Engineer: The target is a DUF192 domain-containing protein from Paracoccus: MKLRAATVFLALLAYNPSLALAATCHPDRALFQGRGAPVEVSVEIADSGKERARGLMFRRDLPPGQGMLFIYESPQPISFWMRNTLIPLDMIFIDARGEVRHVHPMAQPLDETEIPGAAPGDPEPERLMVLEVPGGDAARLGIRPGMVLSHPRLPQDGALAPCD

The starting nanobody, numbered sequentially along its chain, is: QVQLQESGGGLVQAGGSLRLSCAASERLSSFKAMGWFRQAPGREREFLAQITWSSGRTYYAESVKDRTTISRDNAKNTVYLEMNNLNADDTGIYFCAAARRGFGIDEEKYGYWGQGTQVTVSS

Analyst: Every structure and binding outcome here is a computed prediction, with no assay behind it.

Engineer: The starting nanobody is our reference, and the first candidate is D106I, in its CDR3. True or false: this swap would boost predicted affinity.

Analyst: Asp106 has no known partners, because the reference can't be placed reliably on the target. And false; predicted affinity goes down. The candidate's placement is uncertain too, so contacts can't explain the drop.

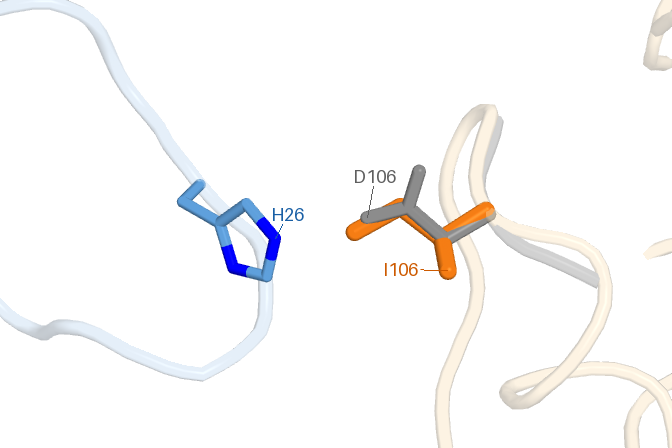
D106I near target His26, with the old binder laid onto the new pose; close-ups show old side chains gray, new ones orange and target residues blue. Each close-up shows one of several predicted models, with close polar atoms joined by dashes; a bond that most other predictions lack is treated as absent in the text.

Engineer: G102A/D106I changes two CDR3 residues, neither with established contacts. Is it predicted to be a stronger binder?

Analyst: No, a weaker one, again with no dependable pose. D106I also loses alone, so I can't specifically blame Ala102.

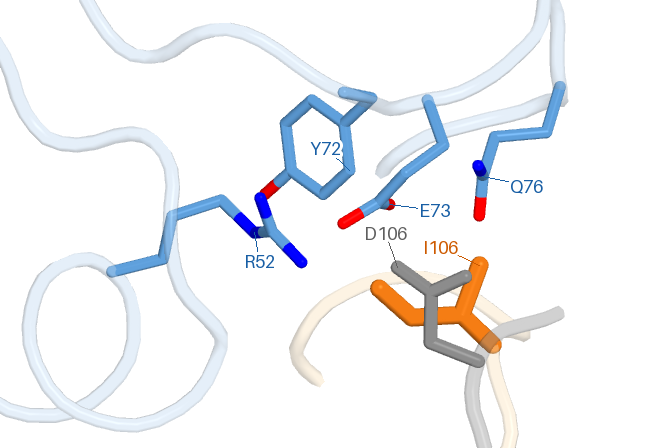
D106I from this pair, with the old binder overlaid on the new pose, near target Arg52, Tyr72, Glu73 and Gln76.

Engineer: F103T/D106E replaces a CDR3 aromatic and lengthens the acid, both without known partners. Is that a predicted improvement or regression?

Analyst: A regression, with the interface unresolved. Glutamate keeps the negative charge, but its effect can't be separated from losing the ring at 103.

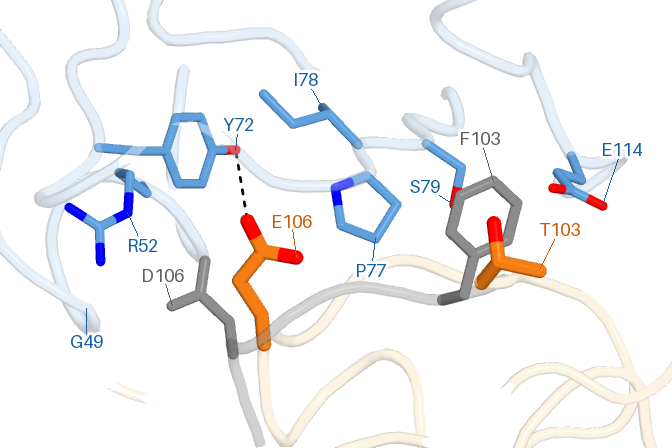
F103T/D106E with target residues including Arg52, Tyr72, Pro77 and Ser79.

Engineer: Would replacing the reference with D106Y, a large aromatic in place of that acid, improve our predicted hit?

Analyst: No, it's a setback. Tyrosine offers a ring and a hydroxyl, but no trustworthy binding arrangement emerges.

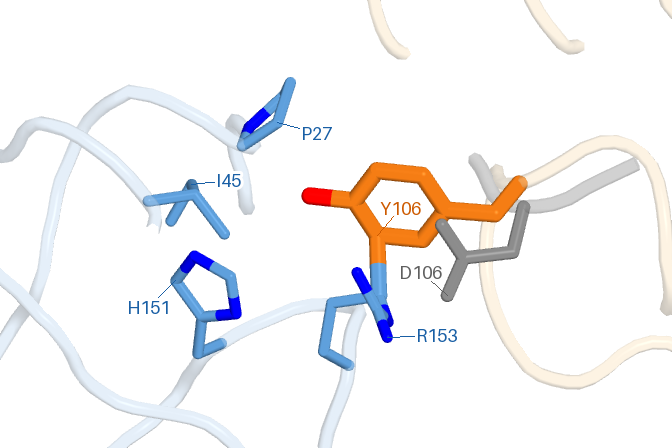
D106Y, with the old binder overlaid on the new pose, near target Pro27, Ile45, His151 and Arg153.

Engineer: F103H puts a smaller, more polar ring where Phe103 has no assigned contacts. Which way does predicted binding move?

Analyst: Downward. Perhaps this position prefers a hydrophobic side chain, though without a settled pose that is only a guess.

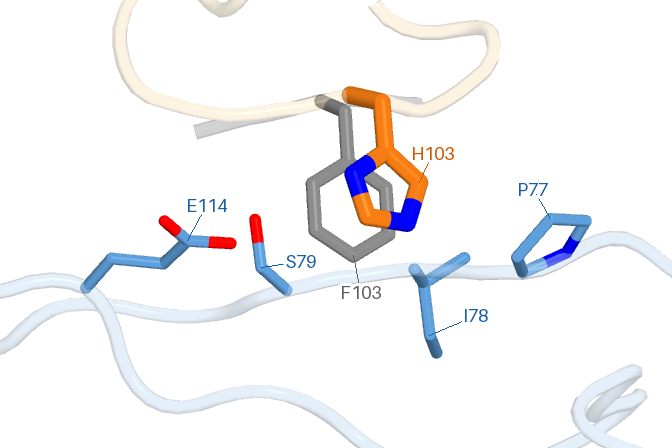
F103H beside target Pro77, Ile78, Ser79 and Glu114.

Engineer: T52S/D106S removes a methyl group in CDR2 and the charge at 106. Thr52's partners are also unknown. True or false: modelled affinity rises.

Analyst: False; it falls. The binder still has no clear position, and either serine could be responsible.

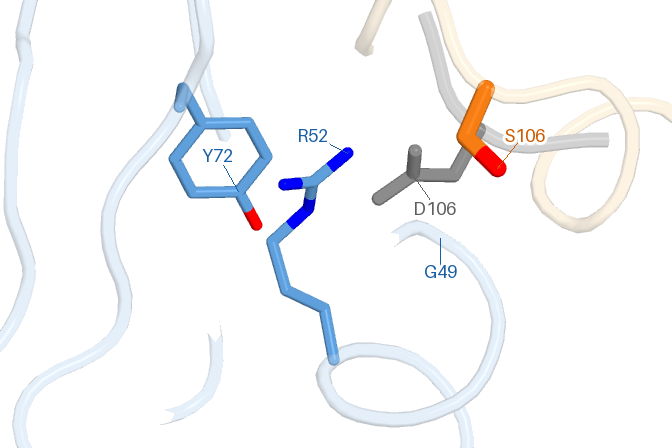
D106S from this pair, with target Gly49, Arg52 and Tyr72.

Engineer: D106M trades the same acid for a flexible, nonpolar chain. Is it expected to bind more strongly?

Analyst: No, more weakly. Methionine can adapt to many pockets, but the prediction finds no convincing fit.

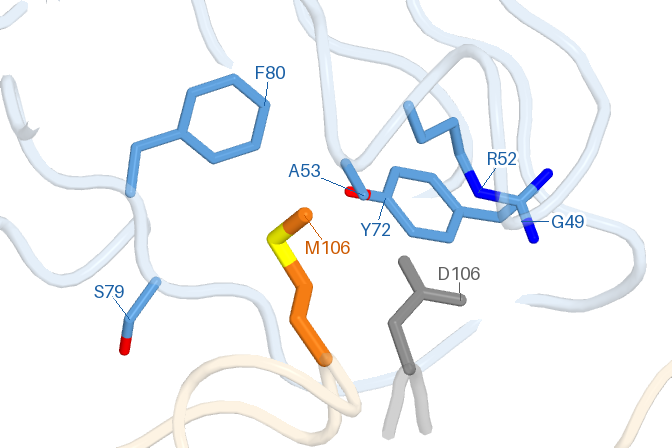
D106M among target residues including Arg52, Ala53, Tyr72 and Phe80.

Engineer: G102N adds an amide side chain at a CDR3 glycine with no defined contacts. Predicted improvement or regression?

Analyst: Neither; it performs on par, so the reference stays. With both poses uncertain, that says little about how asparagine would fit an interface.

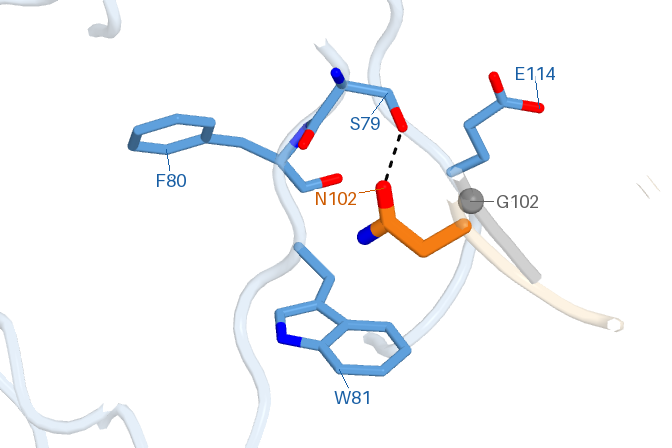
G102N near target Ser79, Phe80, Trp81 and Glu114.

Engineer: K109G strips the side chain from a CDR3 lysine whose partners are unknown. Would it improve our hit in the predictions?

Analyst: No, it sets us back. Lost charge or extra loop flexibility might matter, but the pose is too doubtful to tell.

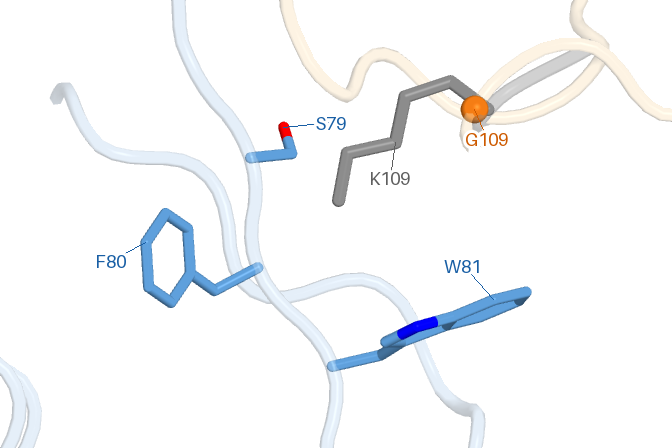
K109G near target Ser79, Phe80 and Trp81.

Engineer: K32Y/K109W turns a CDR1 lysine and that CDR3 lysine into aromatics. Neither has mapped contacts. What direction does computed binding take?

Analyst: It deteriorates. The added rings bring no stable placement, and I can't divide the loss between the swaps.

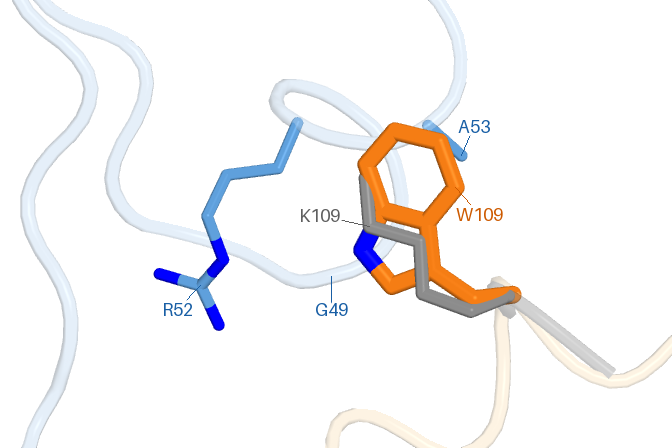
K109W from this pair, with the old binder overlaid on the new pose, near target Gly49, Arg52 and Ala53.

Engineer: Y59T shrinks a CDR2 tyrosine, likewise without known contacts. True or false: predicted affinity increases.

Analyst: False; it decreases. Threonine keeps a hydroxyl but lacks the ring and reach. The structure is too uncertain to say which matters.

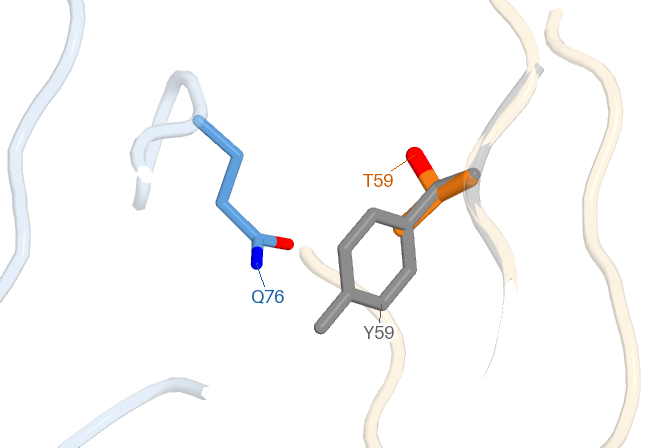
Y59T, with the old binder overlaid on the new pose, near target Gln76.

Engineer: D106L puts leucine in place of Asp106, whose partners remain undefined. Is this a stronger binder in the model?

Analyst: No, it's weaker, and its pose is unresolved. Isoleucine, tyrosine, methionine and leucine each lose here, suggesting that the aspartate supplies something hydrophobic bulk can't.

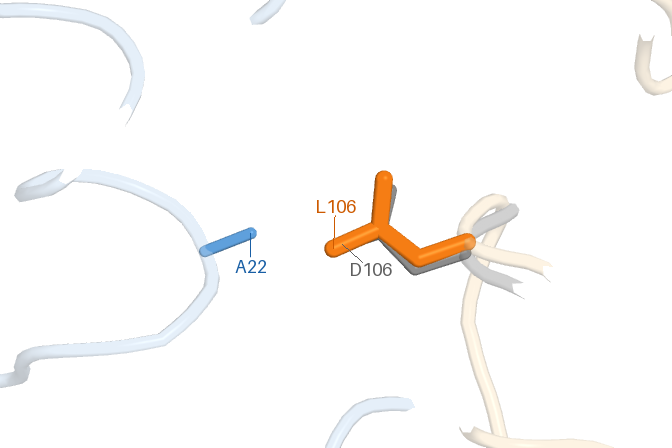
D106L, with the old binder overlaid on the new pose, near target Ala22.

Engineer: I105L exchanges a CDR3 isoleucine, also without assigned contacts, for its isomer. Is that a predicted improvement or regression?

Analyst: A large improvement, and it becomes the reference. The binder now takes a credible pose, in which Leu105 rests against target Gln76 and hydrogen-bonds to it through its own backbone. Isoleucine branches right next to the backbone, whereas leucine branches a carbon farther out. I infer that this lets the loop settle against the target while keeping a nonpolar side chain there.

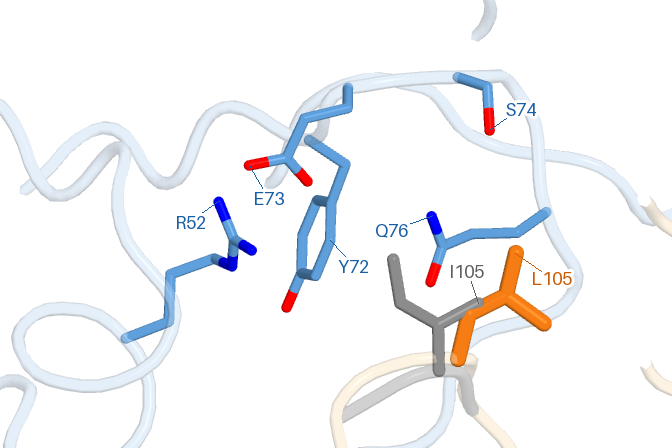
I105L with target Arg52, Tyr72, Glu73, Ser74 and Gln76.

Engineer: Next door, binder Gly104 only grazes target Gln76 and Pro77. Would G104N improve on this reference, as predicted?

Analyst: No, it's a setback. Asn104 does lie against target Tyr72 and Ile78, so extra contact alone isn't enough. The loop may need glycine's small size or backbone freedom, or the amide may be poorly suited to those largely nonpolar neighbours.

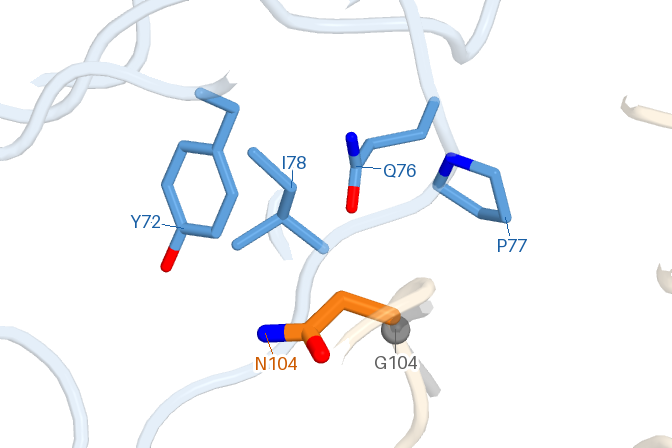
G104N beside target Tyr72, Gln76, Pro77 and Ile78.

Engineer: W53I replaces a CDR2 tryptophan that has no consistent contact with the target. Which way does modelled binding go?

Analyst: Upward, so W53I joins I105L in the reference. Ile53 makes no lasting contact either, but binder Arg101 now lies against target Trp81 and forms a salt bridge with target Glu112. The effect looks indirect: removing the bulky ring may let the neighbouring CDR3 adjust.

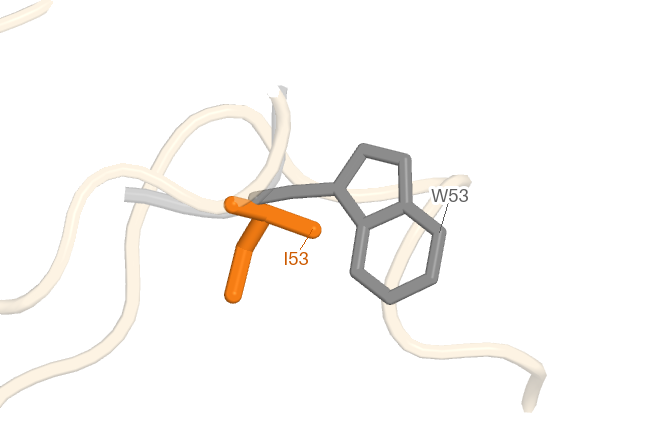
W53I, with no target residue close enough to be drawn.

Engineer: Binder Leu105 has its side-chain packing and backbone hydrogen bond with target Gln76. True or false: L105S would raise predicted affinity.

Analyst: False; it drops sharply. Ser105 keeps the backbone bond and adds a side-chain hydrogen bond to Gln76, but loses the packing.

Other contacts shift. Binder Tyr59 gives up packing and hydrogen bonding with target Glu126 and bonds to Ser74 instead. The backbone of binder Gly102 bonds to target Glu114, binder Phe103 leans on target Ser79, and binder Arg101 moves away from the like-charged target Arg83. Those apparent gains don't compensate. Given isoleucine's result too, leucine's particular nonpolar shape probably holds the loop in position.

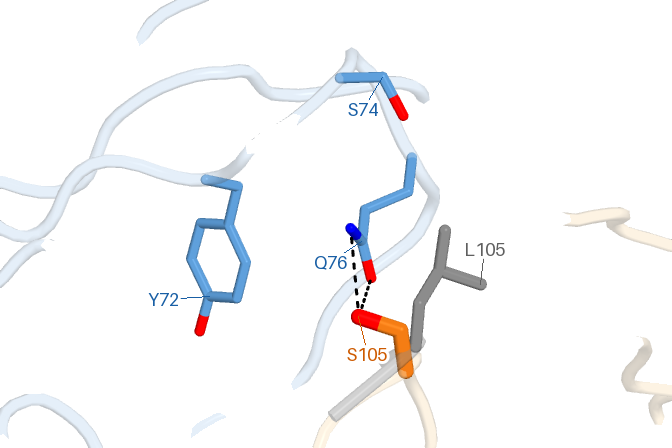
L105S with target Tyr72, Ser74 and Gln76.

Engineer: In the reference, binder Asp106 forms a salt bridge with target Arg52 but also sits near the negative target Glu73. Is D106G predicted to bind more strongly?

Analyst: No, far more weakly, and the pose becomes unreliable again. The salt bridge probably outweighs any repulsion from Glu73, and glycine may also loosen the loop. A need for that acid would fit the earlier losses from single swaps at 106.

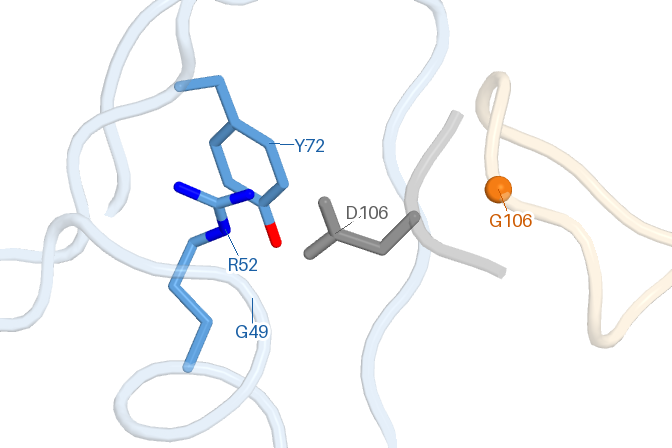
D106G near target Gly49, Arg52 and Tyr72.

Engineer: Now T52I/F103L. Binder Thr52 just brushes target Pro77. Binder Phe103 sits against target Pro77 and Ile78, and its backbone hydrogen-bonds with target Ser79. Predicted improvement or regression?

Analyst: An improvement, and both swaps enter the reference. Ile52 now makes real packing contact with Pro77. Leu103 keeps the Pro77 contact and the Ser79 bonding, though not the Ile78 contact, and binder Arg101 comes off target Trp81. Aliphatic side chains plausibly fit well around proline's nonpolar ring, which would agree with the poorer showing of polar histidine at 103. Neither swap appears alone, so the credit belongs to the pair.

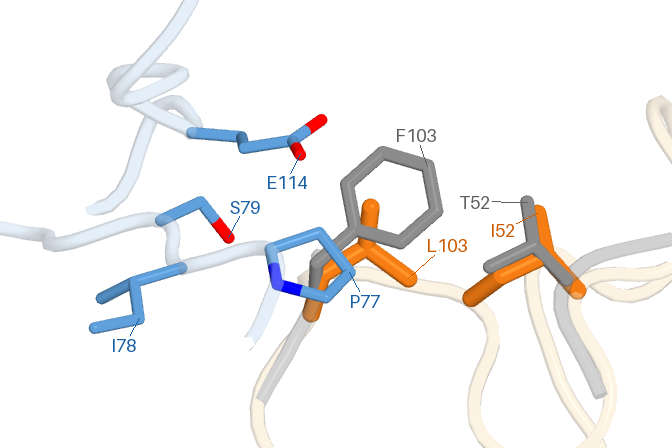
T52I/F103L with target Pro77, Ile78, Ser79 and Glu114.

Engineer: Which design is best overall?

Analyst: That one, carrying T52I/W53I/F103L/I105L. It is predicted to bind far better than the start, with a confidently modelled interface: QVQLQESGGGLVQAGGSLRLSCAASERLSSFKAMGWFRQAPGREREFLAQIIISSGRTYYAESVKDRTTISRDNAKNTVYLEMNNLNADDTGIYFCAAARRGLGLDEEKYGYWGQGTQVTVSS

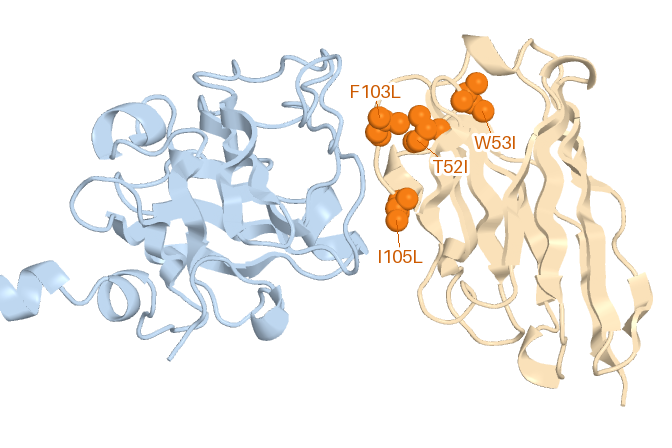
The whole final complex, with the target pale blue, the binder pale orange and side chains that differ from the start as orange spheres.

Engineer: So what does this target want from a binder?

Analyst: The predictions favor a CDR3 running along the target's loop from Gln76 to Ser79. The backbones of binder Leu103, Gly104 and Leu105 hydrogen-bond to target Ser79, Pro77 and Gln76 respectively. That stretch does best with glycine at 104 and leucine at 105. Binder Ile52, Tyr59 and Leu103 surround target Pro77 with nonpolar surface, and the off-interface binder position 53 does better with isoleucine than tryptophan.

Around this core, they favor complementary charges, with the best evidence for binder Asp106 against target Arg52. Binder Lys32 pairs with target Glu114, and binder Arg57 with target Glu126, which also hydrogen-bonds to binder Tyr59. Binder Arg101 and Lys109 bond to the target backbone at Glu112 and Ser79. These supporting contacts are less well tested, and like charges remain close: binder Arg101 to target Arg83, and binder Asp106 to target Glu73.

The predictions argue against removing the acid at 106, using serine or isoleucine at 105, or putting asparagine at 104. More tentatively, since those poses are uncertain, they disfavor histidine at 103 and cutting back Tyr59 or Lys109. Above all, they favor preserving the fit of CDR3 over adding contacts that may disturb it.